The target is the flagella cluster protein from Archaea: MASVENIDEMKSYLTPREENEMTASYQNTTSIACPVCEESFDYLVVCKRPETSLSLGKVMNLCTVTNEDGRLFLFTHE

The starting nanobody, numbered sequentially along its chain: QVQLQESGGGLVQPGGSLRLSCAASGRTFGSYIASWFRQAPGKEREFVAVANWETGRTFYADSVQGRFTVSRDDAKNTVYLQMNSLKPEDTAVYYCAIVDLESRSDGDYYWGQGTQVTVSA

Computed backbone of the complex, before any changes:
């Protein structure tokens, strides 16, 4: 299982999917582990604004990271 | 600022091989991650492979693992995708992409124009 500590670098290994004014989502099409819990994850969601709206469809675990600039990153676990 | 040009696509029989090239201009593949994606008509763009030459990390889609290999030639500022044991399901337009790790902008992928690969008897 691969470990990538730099989230901006990690984003570059993932598959970009949906992007809008509020968020950008990247599907984990690799074997990279979540940098928070070290489990597999499904999507990285980059929150572009301090207020954002998400629809997850169901209850799931989220791991959260805030970078040096205060930007929030969410890792979804199904 | 960065322009990517794919080449090497074409028509090939099942079981054949092709090597795609992605030449960059305006900027080198410096601190870089190079990716290959593909898109068949009516389908969503699909991940194929990604490589980071600085760290040695590489990832391949399960559908191409063991058949495709990413490599580079820094002197030519070119990234390659070697495709072996091609199948009809590999038919798609193939795109290379790079990510500038020094950019802090979301959506900082630079995309090529694409090259058609057709695998047909």
């Amino acid at each position: 299982m691969a470990s990538v500590e730099n989230i901006d670098e990690m984003k570059s290994y993932l598959t970009p999917r949906e992007e809008n004014e509020m968020t950008a989502s990247y599907q984990n099409t690799t074997s990279i582990a979540c940098p928070v819990c070290e489990e597999s994850f499904d999507y990285l969601v980059v929150c572009k604004r301090p207020e954002t709206s998400l629809s997850l469809g169901k209850v799931m675990n989220l791991c959260t990271v805030t970078n040096e600039d205060g930007r929030l990153f969410l890792f979804t676990h199904e | 600022q960065v322009q990517l040009q794919e080449s090497g696509g074409g028509l090939v029989q099942p079981g054949g091989s092709l090597r795609l090239s992605c030449a960059a201009s305006g900027r080198t593949f410096g601190s870089y991650i190079a990716s290959w994606f593909r898109q068949a008509p009516g389908k969503e763009r699909e991940f194929v492979a990604v490589a980071n030459w600085e760290t040695g990390r590489t990832f391949y889609a399960d559908s191409v693992q063991g058949r495709f290999t990413v490599s580079r030639d820094d002197a030519k500022n070119t990234v390659y995708l070697q495709m072996n044991s091609l199948k009809p399901e590999d038919t798609a337009v193939y795109y290379c992409a790079i990510v500038d790790l020094e950019s802090r902008s979301d959506g900082d992928y630079y995309w090529g124009q694409g090259t058609q690969v057709t695998v047909s008897a």

Every structure and binding outcome described here is a computed prediction, and none has been measured.

## Round 1

I33T+F59S is predicted to be detrimental to binding, so the starting design remains the reference. The binder's I33, in CDR1, rests on the target's E9, S12 and Y13, while F59, in CDR2, lies against the target's A2, Y13, T30 and I32. The variant has no reliable pose, plausibly because small hydroxyl side chains cannot replace this nonpolar cover around Y13.

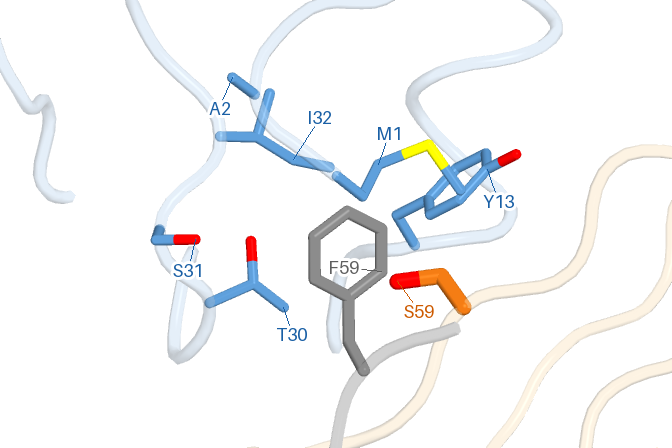
F59S near target A2, Y13, T30 and I32, with the old side chain gray, the new one orange and target residues blue. The close-ups each come from a single predicted structure, whose polar contacts are dashed; the discussion ignores those that don't recur across predictions.

## Round 2

Modelling D106S+Y109D suggests poorer binding. In CDR3, D106 forms salt bridges with the target's K11 and R71, and Y109 hydrogen-bonds to the target's backbone at K11, S12 and L14 while packing against S12, P16 and Y26. With both the charge pairing and the ring removed, no trustworthy pose emerges. Either loss could be responsible.

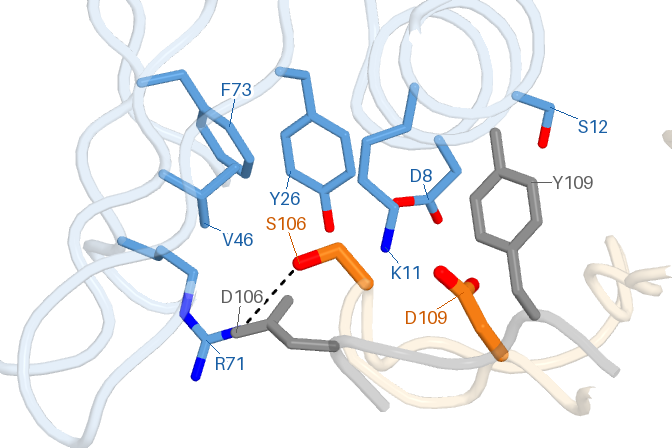
D106S+Y109D near target K11, S12, Y26 and R71.

## Round 3

I33Q+G107R presumably makes the binder inferior to the reference. Glutamine puts a polar amide where isoleucine covers the target helix. Arginine adds bulk and charge to CDR3, where glycine only grazes the target's E19 and Y26. The variant's placement is too uncertain to separate these effects.

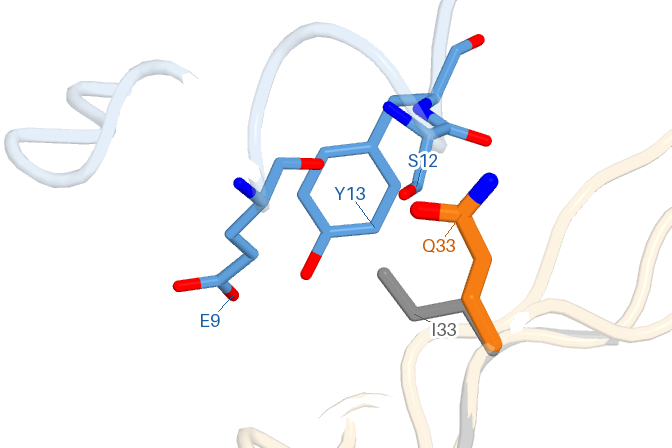
I33Q beside target E9, S12 and Y13, with the variant laid onto the earlier pose.

## Round 4

Introduce I33V+D100L and the prediction is a large improvement in binding, making this the new reference. V33 stays nonpolar and keeps the packing against the target's S12 and Y13, though it no longer reaches E9. Position 100, in CDR3, has no consistent target contact before or after. The contacts do not explain the gain, which could come from either change.

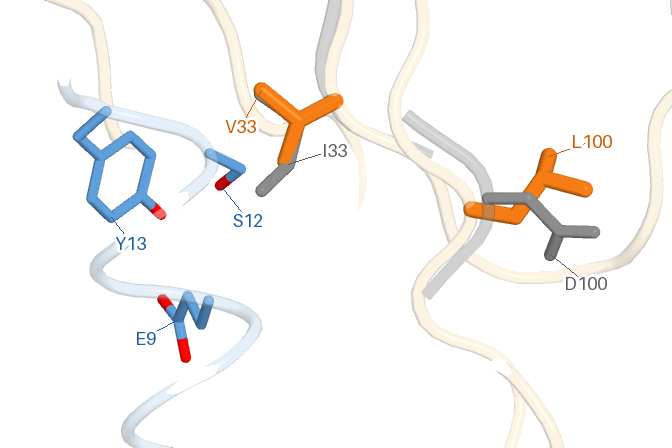
I33V+D100L with target E9, S12 and Y13.

## Round 5

When N52Q+R57W is applied, predicted binding weakens sharply and no dependable pose remains. In the reference's CDR2, N52 hydrogen-bonds to the target's Y13, while R57 lies against that ring and forms a salt bridge with the target's E9. Glutamine may overreach the hydrogen bond, and tryptophan has no charge to offer E9.

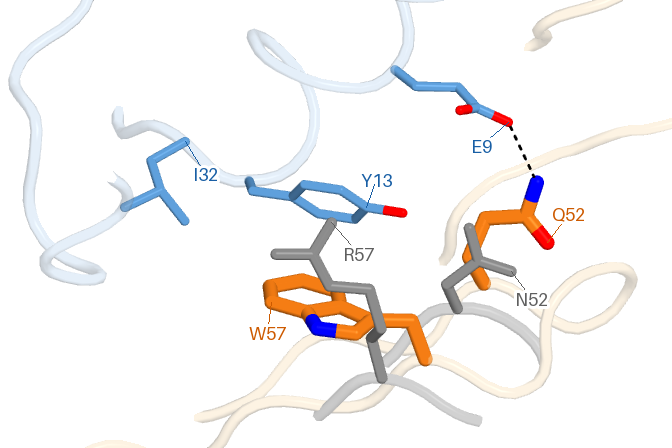
N52Q+R57W near target E9, Y13 and I32.

## Round 6

For G107Y, the computed verdict is an improvement, and the variant becomes the reference. Glycine only brushes the target's D8 and K11. Tyrosine packs against D8 and E9, hydrogen-bonds to N6 and makes a backbone hydrogen bond with K11. A ring with a polar tip seems well suited to this polar end of the target helix.

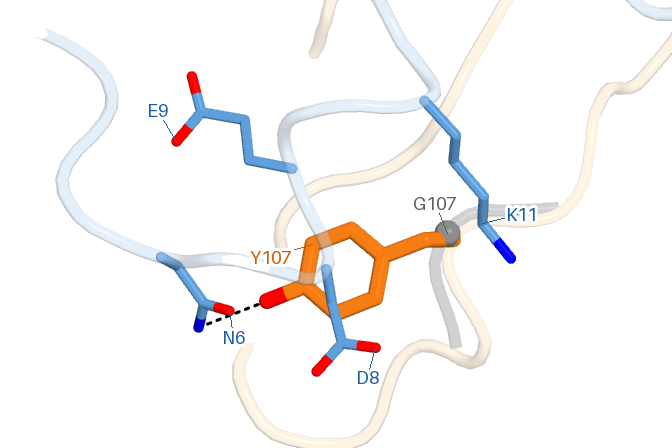
G107Y with target N6, D8, E9 and K11.

## Round 7

T55V+Y107G+Y109H appears beneficial to predicted binding and is carried forward as the reference. Position 55, in CDR2, touches the target only lightly with either side chain. Restoring G107 gives up the contacts just gained, and H109 keeps only the packing against the target's P16, losing tyrosine's hydrogen bonds to the backbone. Hydrogen bonds from the binder's N52 to E9 and D106 to K11 also disappear. These losses do not explain the gain, and no single change can take the credit.

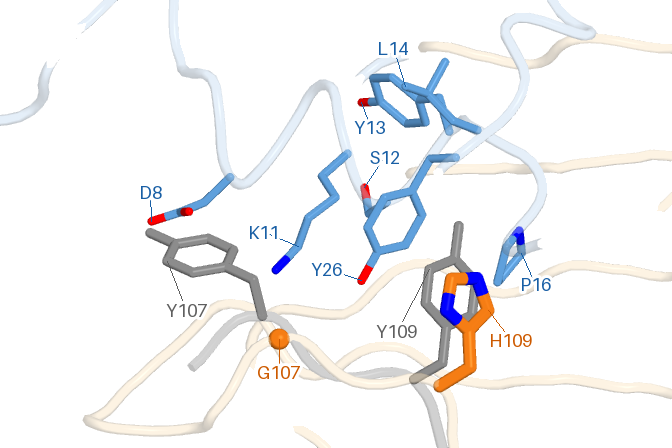
Y107G+Y109H near target D8, K11, S12, P16 and Y26.

## Round 8

Modelling R57Y+L101R+H109S suggests much poorer binding, without a credible pose. R57 now hydrogen-bonds to the target's S3 backbone, lies along V4 and Y13, and pairs with E9. Tyrosine cannot preserve that charge pair. In CDR3, L101 loses its nonpolar contact with the target's E9, and serine offers no ring to P16. An arginine at 101 might be expected to suit E9, but it does not rescue this combination.

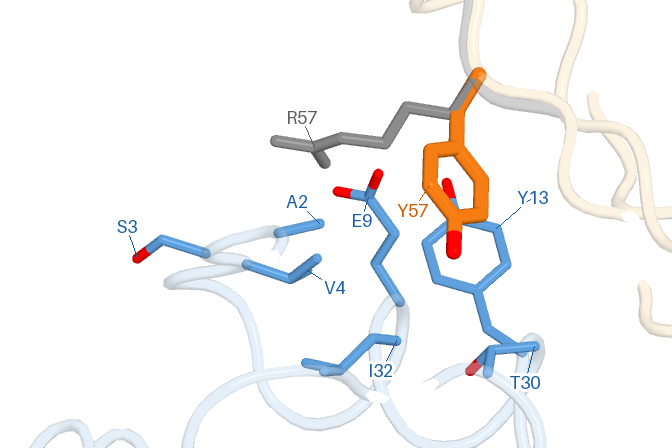
R57Y near target S3, V4, E9 and Y13, with the variant laid onto the earlier pose.

## Round 9

R57N presumably leaves the binder far inferior to the reference, and its pose becomes uncertain. This change isolates position 57. Asparagine can still donate hydrogen bonds, but it is short and neutral. The site therefore seems to need arginine's combination of reach toward the target's S3 and charge for E9.

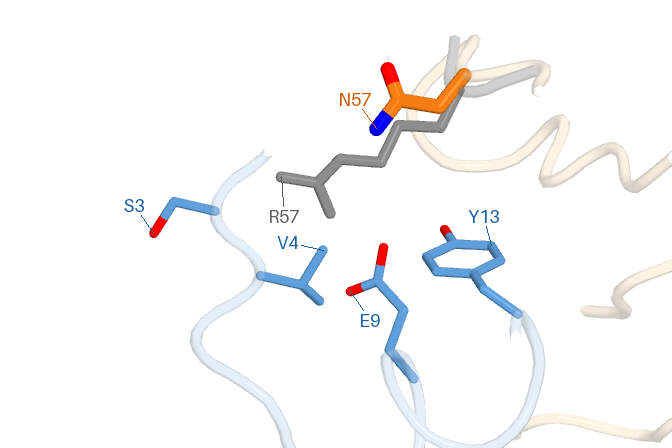
R57N near target S3, V4, E9 and Y13, with the variant laid onto the earlier pose.

## Round 10

Introduce V50A and the model gives a steep decline in binding. Alanine at this CDR2 position still touches the target's Y13, but the binder shifts. Its framework residue F47 leaves the target's T29 for Y13 and T15, F37 loses T15, and N52 loses its hydrogen bond to Y13. Valine probably acts as a spacer that keeps its neighbors aligned.

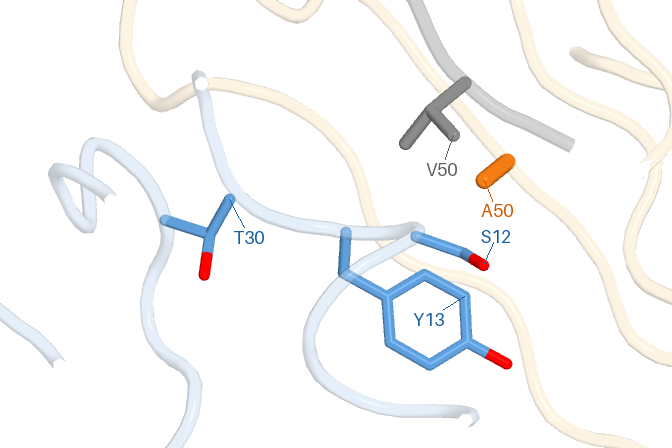
V50A with target S12, Y13 and T30.

## Round 11

When V33N+N52F+G107Y is applied, binding is expected to weaken greatly, and no reliable pose is found. Around the target's Y13, a nonpolar contact turns polar and a hydrogen-bonding amide becomes a bulky ring. Y107 helps in round 6, so the other changes are likelier causes, although the reference has since changed.

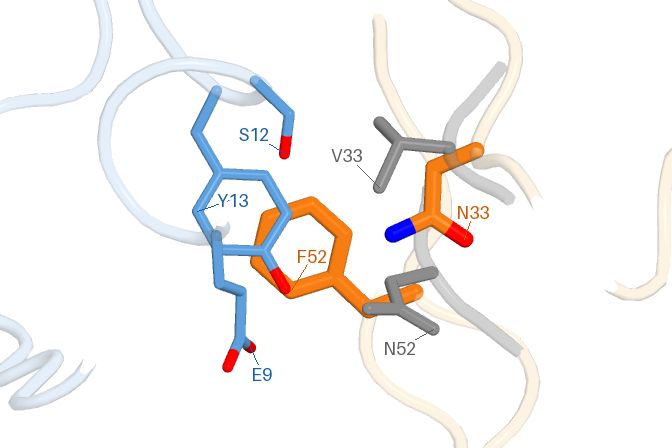
V33N+N52F near target E9, S12 and Y13, with the variant laid onto the earlier pose.

## Round 12

For R57H+L101D+D108I, the computed verdict is a major setback, with no convincing placement. Histidine is shorter than arginine and mostly neutral, while D101 brings a negative charge toward the target's E9. That glutamate would thus lose a partner and gain a repelling neighbor. D108, in CDR3, has no lasting target contact to lose.

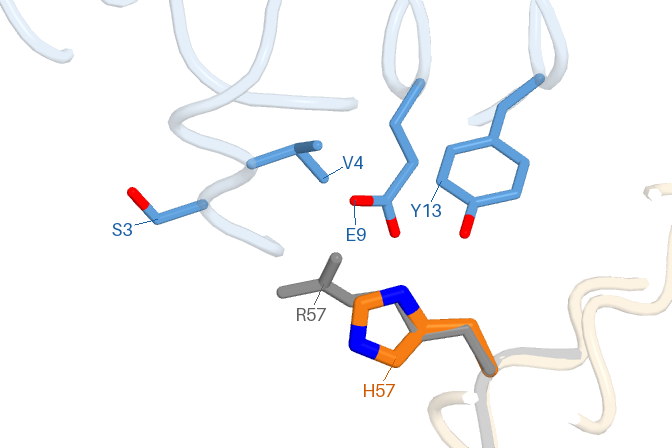
R57H near target S3, V4, E9 and Y13, with the variant laid onto the earlier pose.

## Round 13

V33G+R57N+H109D is predicted to be highly detrimental, leaving the pose unresolved. Glycine removes the side chain covering the target's S12 and Y13, and aspartate replaces the ring against P16. Since R57N is already damaging alone, this round says little about the other changes.

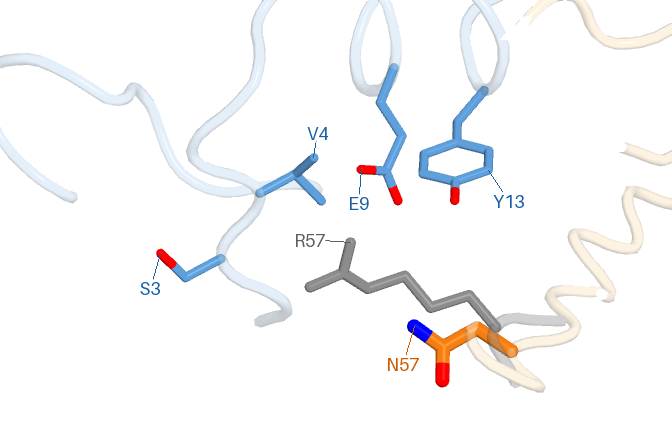
R57N near target S3, V4, E9 and Y13, with the variant laid onto the earlier pose.

## Round 14

Modelling R57I+F59T+G107Y suggests far poorer binding, in a different pose. I57 only skims the target's T29, T59 lies against T15, and Y107 reaches the target's A33 backbone and P35. Removing both the arginine and the phenyl ring probably releases CDR2 from Y13, and the new contacts do not compensate.

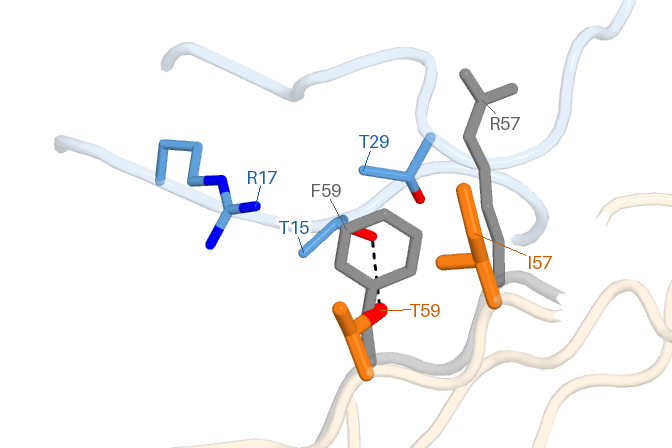
R57I+F59T with target T15, R17 and T29, with the old binder laid onto the new pose.

## Round 15

V50Y+V99L+G107W presumably makes the binder much worse than the reference. Y50 hydrogen-bonds to the target's E9 and covers S12 and Y13, while W107 meets the target's K11, V46 and R71. However, the binder shifts: V33 loses S12 and Y13, F37 loses T15, and L99 in CDR3 scarcely reaches S12, which valine packs against. The larger side chains seem to gain contacts by displacing established ones.

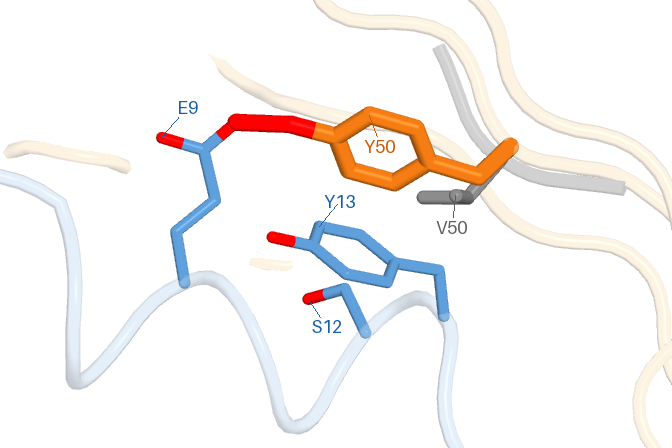
V50Y beside target E9, S12 and Y13, with the old binder laid onto the new pose.

## Round 16

Introduce H109D and predicted binding declines steeply, with no dependable pose. Histidine's only steady contact is with the target's P16, yet the position clearly matters. Tyrosine and histidine can both lay a ring against proline, whereas a small, charged aspartate is probably a poor partner for that nonpolar surface.

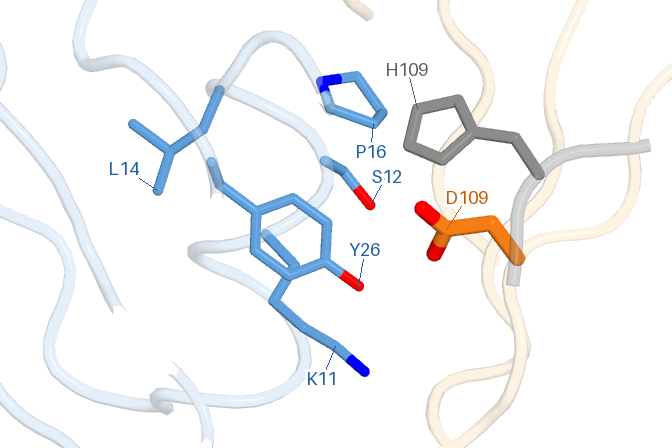
H109D near target K11, S12, L14, P16 and Y26.

## What the predictions favor

The best design is the reference from round 7, carrying I33V+T55V+D100L+Y109H. It has a confidently modelled interface and is predicted to bind far better than the start.

Final sequence: QVQLQESGGGLVQPGGSLRLSCAASGRTFGSYVASWFRQAPGKEREFVAVANWEVGRTFYADSVQGRFTVSRDDAKNTVYLQMNSLKPEDTAVYYCAIVLLESRSDGDHYWGQGTQVTVSA

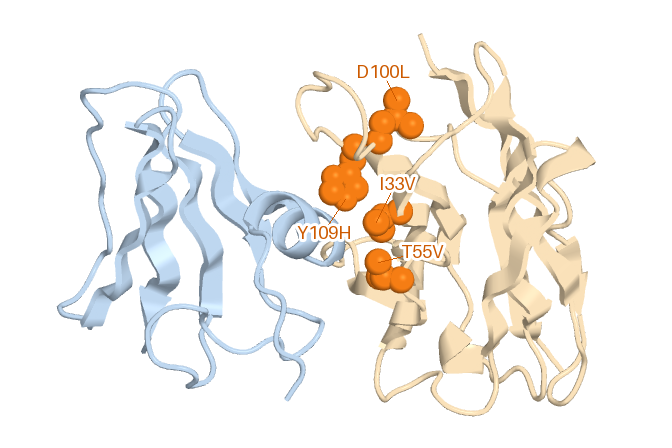
The final complex, with the target pale blue, the binder pale orange and side chains differing from the start as orange spheres.

The predictions favor a close fit around the target's Y13. The binder supplies small, branched nonpolar side chains at 33 and 50, a hydrogen-bonding amide at 52 and an aromatic ring at 59, with V99 against the neighboring S12. Arginine at 57 links this patch to the target's E9 and S3, and L101 also rests on E9. Single changes support V50 and R57 directly, while the other preferences come from combinations.

Along the target's T15 to R17 strand, the predictions favor a ring at binder position 109 against P16. The framework contributes F37 and W111 there, E44 and R45 at the target's R17, and F47 at T29 and T30, though none of these is varied.

They disfavor neutral replacements at 57, aspartate at 109, shrinking or probably enlarging 50, and probably polar side chains at 33 or small ones at 59. Extra contacts appear to help only when the binder keeps its seat on the target helix.